Mutations in a minibinder directed at Csm2

The target was the CRISPR system Cms protein Csm2 from Campylobacterales.

Target sequence: MKNFDPDFKNTKKLANLFGEEAKRVANLLNDGGFRPDISTTQFRQFYEKILELNDKAQGLNKEEFDVKILPFVKLLNSKVQYSFSRRNCKENFVDMMKKSIDKVESGIELQNFKYFLEAIIGYMPKK

Starting binder sequence: MKKKEEEETEEEDLREVEEFFRSGFPMFYDPDDKDGPPPEKVRQAFKEDLEEAKELIRRYYRRR

Backbone model:
Amino acid sequence: MKNFDPDFKNTKKLANLFGEEAKRVANLLNDGGFRPDISTTQFRQFYEKILELNDKAQGLNKEEFDVKILPFVKLLNSKVQYSFSRRNCKENFVDMMKKSIDKVESGIELQNFKYFLEAIIGYMPKK
Amino acid sequence: MKKKEEEETEEEDLREVEEFFRSGFPMFYDPDDKDGPPPEKVRQAFKEDLEEAKELIRRYYRRR
């Protein structure tokens, strides 16, 4: 996914991230509606896991986040790659998730990653 | 006493990460794809990610 470099920490970039960038990513994942990179159902499964981790992260200090939450966020890379190996998603979804997960190191970044995934879902076509 | 208690807590955290890694994450299972690689071989191919997650936990307990 060319030129995708999310920043979940810089508040000045969030409007574009949740707006035009999320729309661009949703369009790339949908491939113009012909052969999507991932089904909306399977995208939502990854989103729901991020939502669960974000809910568990509420109220945790940095040390608790690093032990109780962050390892599971990082292991989503393996789950994404496994989905790719099973042909349940394609390269754009893998790249988007990998680059996004690499940017999450704190509760605020996890929360904004979750909002980004919500925005993408909002731009995805309905059946 | 305290060192023992921290070892047990660290062991529990490592076990939870391992359990998530080994889970089938059910919504990615395709019952119609019987020709796919065995889940255990696929999990072994991604073991580097598991070790990274475990190292995050181990680093935390080493610094306490």

All structures and binding effects described here were computed, and none was measured experimentally.

1. The first variant introduced F21M and L50I into the starting binder, the initial reference. Phe21 had packed against target Leu75, with a backbone hydrogen bond to Lys79, while Leu50 grazed Leu75. Following these mutations, the complex was predicted to be about equally stable, and the reference was unchanged. Met21 lay against Leu75 and Lys79, suggesting that another hydrophobic side chain could replace the ring.

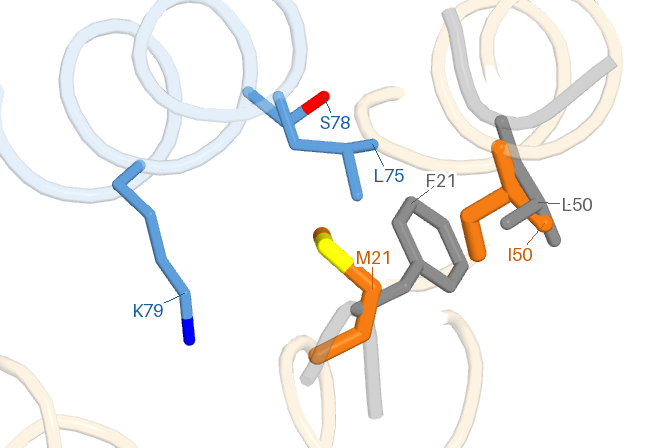
F21M and L50I, with old side chains in gray, new ones in orange and target Leu75, Ser78 and Lys79 in blue. Dashes in these pictures mark polar contacts in a single prediction; a bond that most other predictions lack is treated as absent in the text.

2. D13A, G36R and D49P were combined. Asp13 had touched target Val67 and formed a salt bridge with Lys68, Asp49 had met Ser78, and Gly36 had no steady partner. The variant was predicted to bind worse and was discarded. It could not be placed reliably, perhaps because the salt bridge was removed or proline disrupted the binder's second helix.

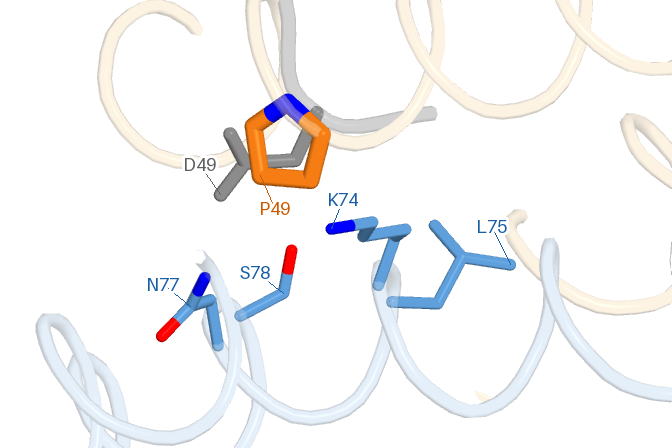
D49P beside target Lys74, Leu75, Asn77 and Ser78.

3. E16D and L56P altered Glu16, which skimmed target Phe72, and Leu56, which rested on Leu70 and Pro71. Modelled with the target, the variant was seemingly a weaker binder and was dropped. Its position was uncertain; proline, lacking an amide hydrogen, plausibly distorted the second helix.

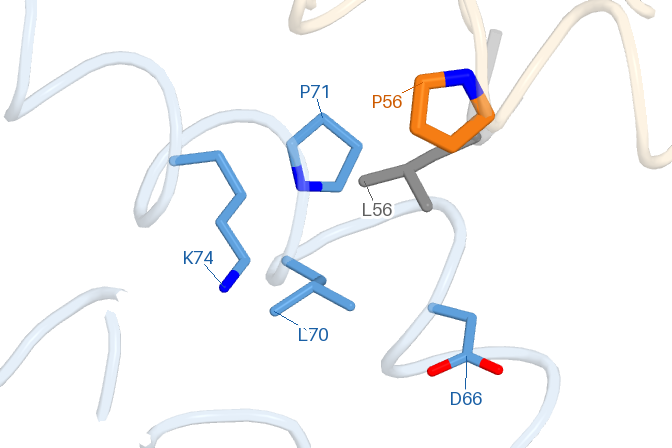
L56P, overlaid on the earlier design's pose, with target Asp66, Leu70, Pro71 and Lys74.

4. K34S, F46I and I57V came next. Lys34 had no lasting contact, Phe46 lay against target Ser78, Gln81 and Tyr82, and Ile57 against Pro71. Predicted binding improved, and this variant became the reference. Ile46 retained Ser78 and Tyr82, Val57 met Val67, and Ser34 brushed Arg86, with which binder Gly36 gained a backbone hydrogen bond. Smaller side chains may have seated the second helix better, although no mutation was tested alone.

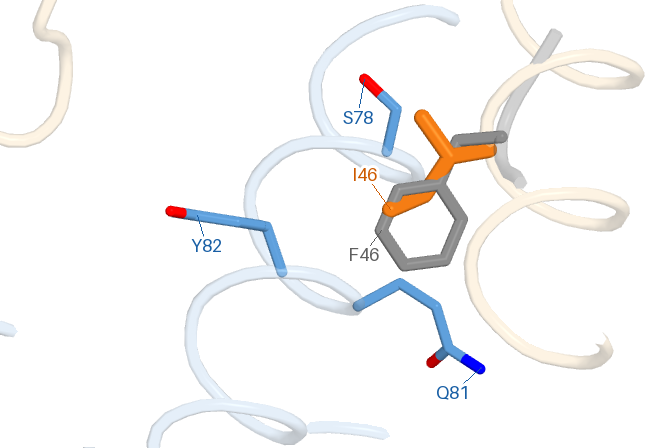
F46I with target Ser78, Gln81 and Tyr82.

5. E8Y, F21Y and P37Y replaced Glu8, salt-bridged to target Lys68, Phe21, engaged with Leu75 and Lys79, and the unpartnered Pro37. The predicted outcome was essentially no change in affinity, so the reference stood. Tyr8 leaned on Lys68, Tyr21 preserved the earlier contacts, and Tyr37 reached Ser85 and Arg86. These gains were possibly offset by losses, including the salt bridge and the hydrogen bond from binder Gly36.

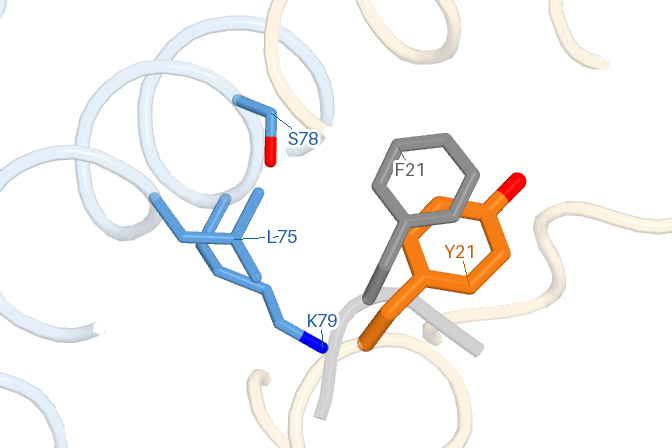
F21Y near target Leu75, Ser78 and Lys79.

6. F20Y, F25Y and Y29W exchanged aromatic residues. Phe20 and Phe25 had shared target Lys49, Leu76 and Lys79, the former also touching Phe72 and Leu75, the latter Gln45 and Phe46. Tyr29 had met Tyr82 and Ser83. In the prediction, the variant seemed to bind far less strongly than the reference, and it was rejected. No dependable arrangement emerged; burying hydroxyl groups in a largely nonpolar site may have been costly.

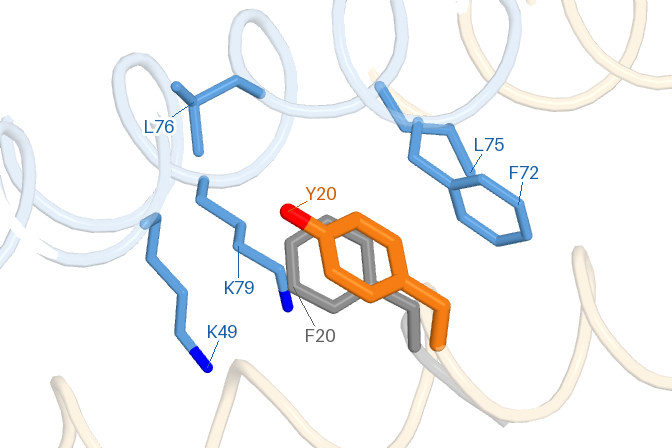
F20Y among target Lys49, Phe72, Leu75, Leu76 and Lys79.

7. D49G alone removed a side chain that touched target Asn77 and Ser78 and hydrogen-bonded to the latter's backbone. Following this mutation, the computed complex was more stable, and the variant became the reference. Gly49 made little contact, but binder Ala45 reached Gln81 and Ile46 gained a backbone hydrogen bond to Ser78. Although glycine usually destabilizes helices, its small size probably allowed a closer approach here, without the backbone distortion of proline.

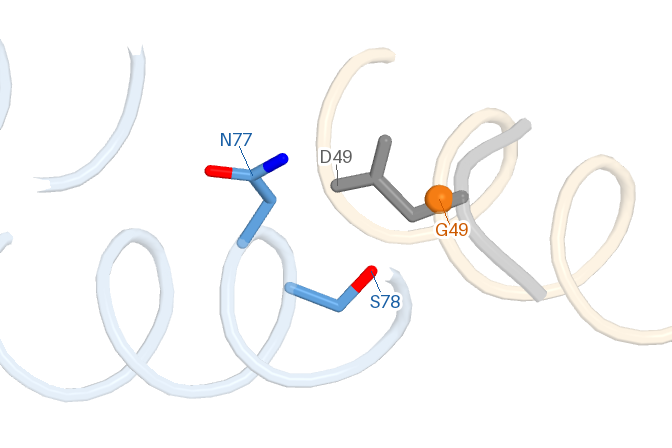
D49G opposite target Asn77 and Ser78.

8. F25Y was combined with L50I and A53G. Phe25 had occupied the site around target Phe46 and Leu76, Leu50 had contacted Leu75 and Ser78, and Ala53 had sat on Pro71 and Leu75. The variant was predicted to bind much worse and was abandoned. Its contacts could not be assigned with confidence. Since L50I had been tolerated earlier, the added hydroxyl or the lost alanine methyl was the likelier cause.

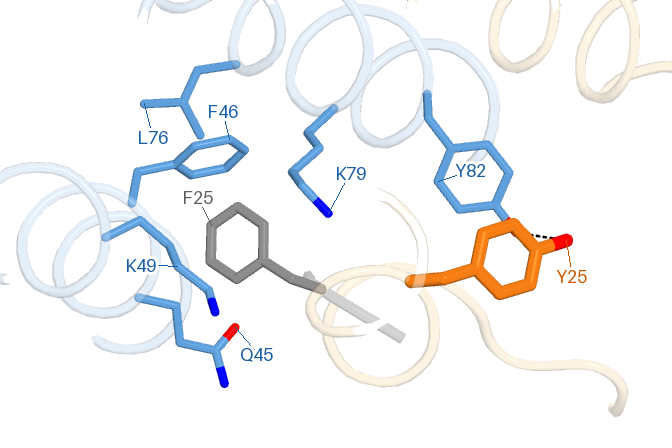
F25Y with target Gln45, Phe46, Lys49, Leu76 and Lys79.

9. Y61F removed the hydroxyl from Tyr61, which lightly touched target Val67. Predicted binding was reduced, and tyrosine was retained. Phe61 touched Val67 just as lightly and binder Asp35 gained a salt bridge with Arg86, so the contacts did not explain the decline.

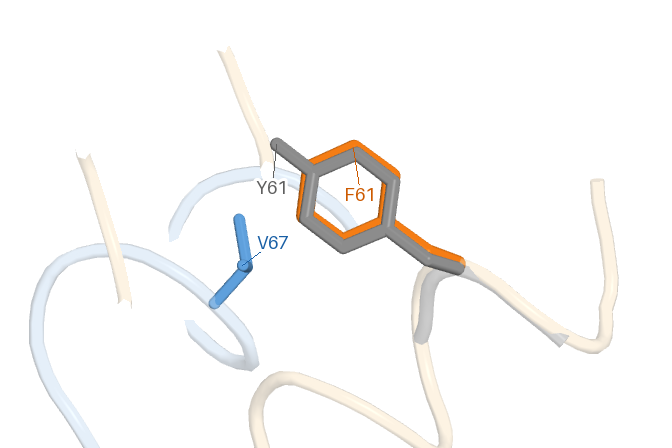
Y61F beside target Val67.

10. F28M and A45K changed Phe28, in marginal contact with target Tyr82 and Arg86, and Ala45, which rested on Gln81. The predicted outcome was a gain of affinity, and both were carried forward. Met28 packed against Tyr82, Arg86 and Asn88, Lys45 kept Gln81, and binder Met27 and Tyr29 gained backbone hydrogen bonds to Gln45 and Asn88, respectively. Flexible methionine may have settled the loop, though its contribution was not isolated.

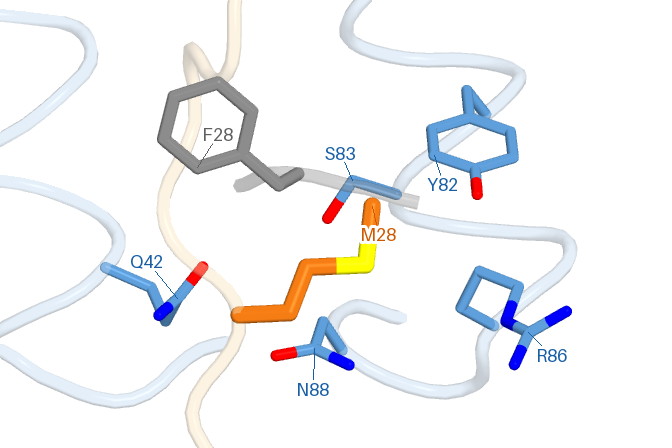
F28M, with the old binder superposed on the new pose, near target Tyr82, Arg86 and Asn88.

11. P38V and I46F replaced Pro38, lying on target Tyr82 and Ser85, and Ile46, which contacted Ser78, Gln81 and Tyr82. The modelled variant seemed to bind far more weakly than the reference, which was kept. Val38 met Ser85 and Arg86, while binder Phe46 retained Gln81 and Tyr82 but lacked the backbone hydrogen bond to Ser78. The ring may have held the helix away, or valine may have reshaped the loop.

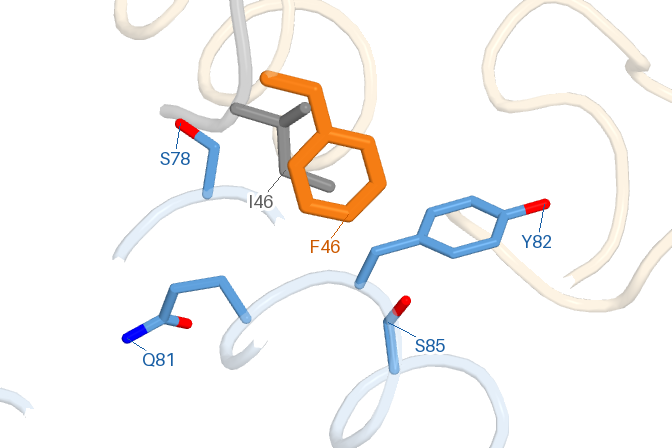
I46F with target Ser78, Gln81, Tyr82 and Ser85.

12. E16R and K45R placed arginine at Glu16, which grazed target Phe72, and Lys45, which lay along Gln81. Following these mutations, the complex was predicted to be about as stable, and neither was adopted. Arg45 preserved the Gln81 contact. Arg16 packed against Phe72 but approached target Lys68, so charge repulsion may have cancelled any benefit.

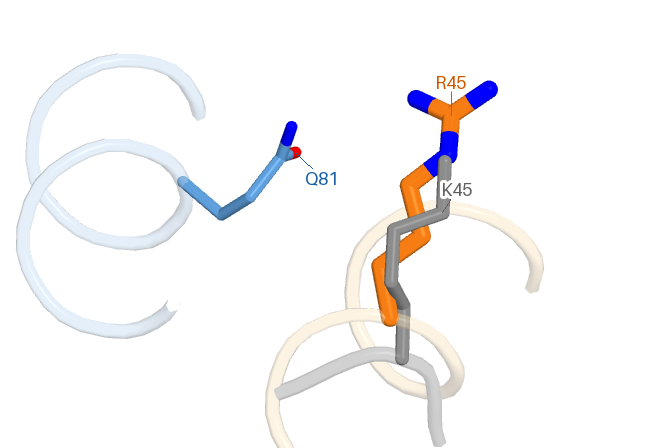
K45R alongside target Gln81.

13. F25W and L56I altered Phe25, in the site around target Phe46 and Leu76, and Leu56, on Leu70, Pro71 and Lys74. The variant was predicted to bind about as well, leaving the reference in place. Trp25 kept the former contacts except Gln45, and Ile56 kept the same partners. Position 25 apparently had room for a larger ring, so any difficulty with tyrosine more likely reflected its hydroxyl than its overall bulk.

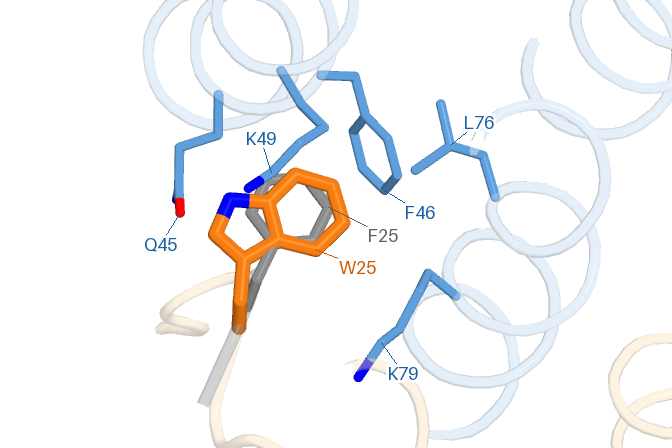
F25W among target Phe46, Lys49, Leu76 and Lys79.

14. F25L, M28N and D33Y all fell in the binder's loop. Phe25 had filled the same site, Met28 had touched target Tyr82, Arg86 and Asn88, and Asp33 had skimmed Arg86. Computed binding was sharply reduced, and the variant was discarded. Leu25 retained only the backbone hydrogen bond to Lys79, while Asn28 and Tyr33 made glancing contacts. Lost packing at positions 25 and 28 was the probable cause.

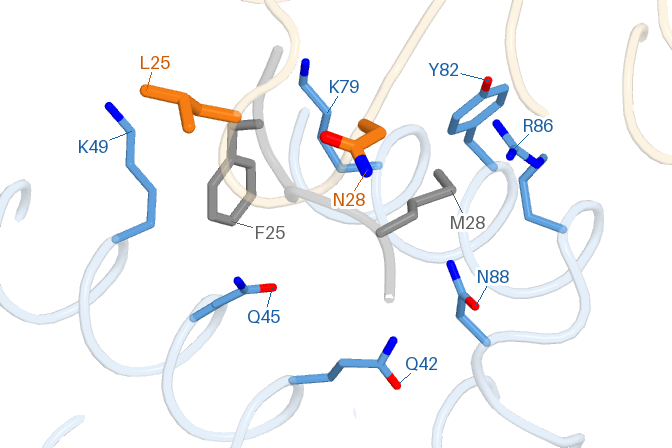
F25L and M28N with target Lys49, Lys79, Tyr82, Arg86 and Asn88.

15. F21L and A53M changed residues flanking target Leu75; Phe21 had also engaged Lys79, and Ala53 had touched Pro71. The prediction suggested far weaker binding than for the reference, and neither was kept. No reliable complex was obtained. Because position 21 had accepted methionine and tyrosine, crowding by Met53 seemed the likelier explanation, although Leu21 could not be excluded.

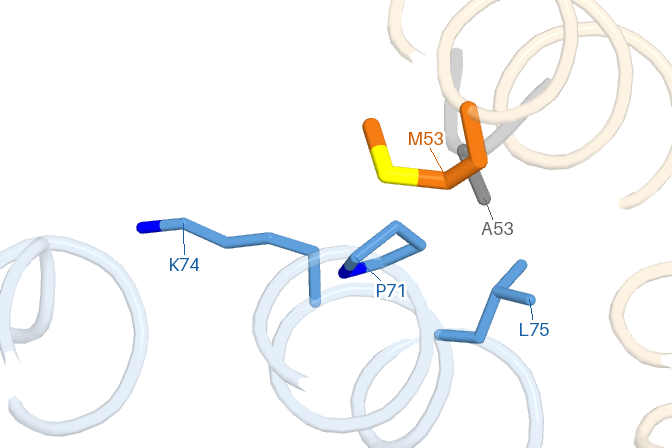
A53M facing target Pro71, Lys74 and Leu75.

16. S23L, I46L and Y60M were made together. Ser23 had formed a backbone hydrogen bond to target Lys79, Ile46 had contacted Ser78, Gln81 and Tyr82, and Tyr60 had covered Glu63 and Val67. The predicted outcome was a large loss of affinity, and the reference stood. Leu23 had no steady partner, Leu46 met Ser78 and Tyr82, and Met60 kept the earlier contacts. The binder shifted, separating its Phe20 from Leu76 and its Phe21 from Leu75, which probably weakened the hydrophobic centre of the interface.

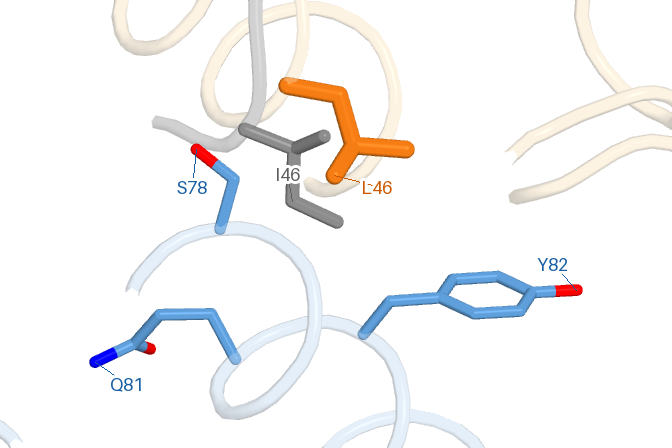
I46L near target Ser78, Gln81 and Tyr82.

17. P38L and Y60A replaced Pro38, on target Tyr82 and Ser85, and Tyr60, on Glu63 and Val67. Following these mutations, the modelled complex was more stable, and both were retained. Leu38 and binder Met27 now packed against Tyr82 and Arg86, while Ala60 met Asp66 and Val67. The gain may have come from repacking of the loop, a closer fit at the helix end, or both.

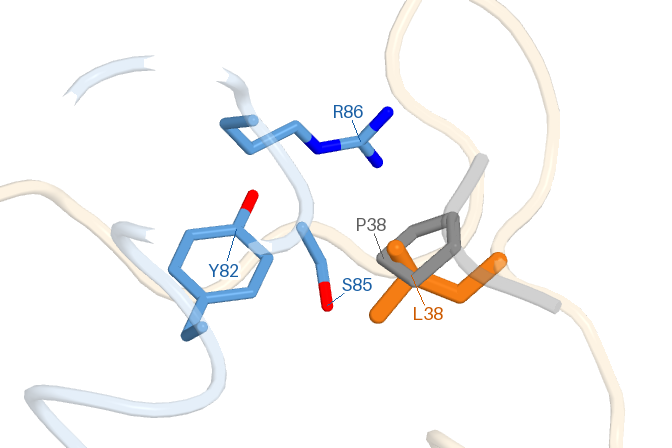
P38L beside target Tyr82, Ser85 and Arg86.

Variant 17 was the best design overall, with a confidently modelled interface and far better predicted binding than the start. It carried F28M, K34S, P38L, A45K, F46I, D49G, I57V and Y60A.

Final binder sequence: MKKKEEEETEEEDLREVEEFFRSGFPMMYDPDDSDGPLPEKVRQKIKEGLEEAKELVRRAYRRR

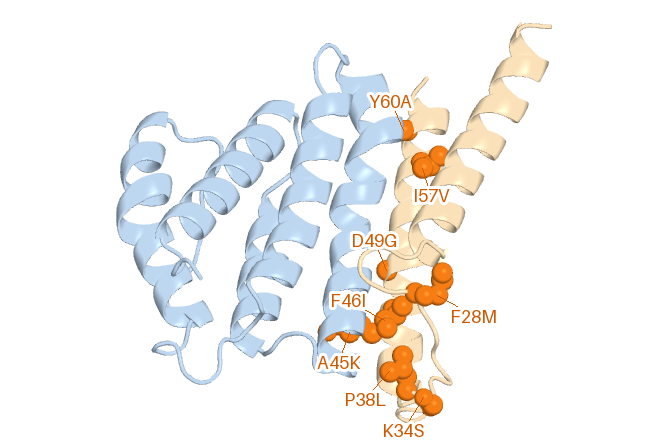
The whole final complex, with the target pale blue, the binder pale orange and side chains differing from the start as orange spheres.

The predictions favored aromatic anchors at binder positions 20 and 25, against target Leu76 and the aliphatic stems of Lys49 and Lys79. Phenylalanine served at both, and tryptophan was tolerated at 25. The target patch of Leu70, Pro71 and Leu75 suited a sizeable hydrophobic residue at binder position 21, alanine at 53 and leucine or isoleucine at 56. Near target Ser78, the preference was for glycine at 49, the only gain traced to a single mutation, and apparently isoleucine at 46. Target Tyr82 and Arg86 suited flexible nonpolar side chains at 27, 28 and 38. At the edge, binder Asp13 paired with target Lys68, and tyrosine was preferred to phenylalanine at 61.

The predictions disfavored variants with proline in the second helix, tyrosine at 20 or 25, leucine at 25, phenylalanine or leucine at 46, and glycine or methionine at 53. Each of these accompanied other mutations, so their individual costs remained inferences.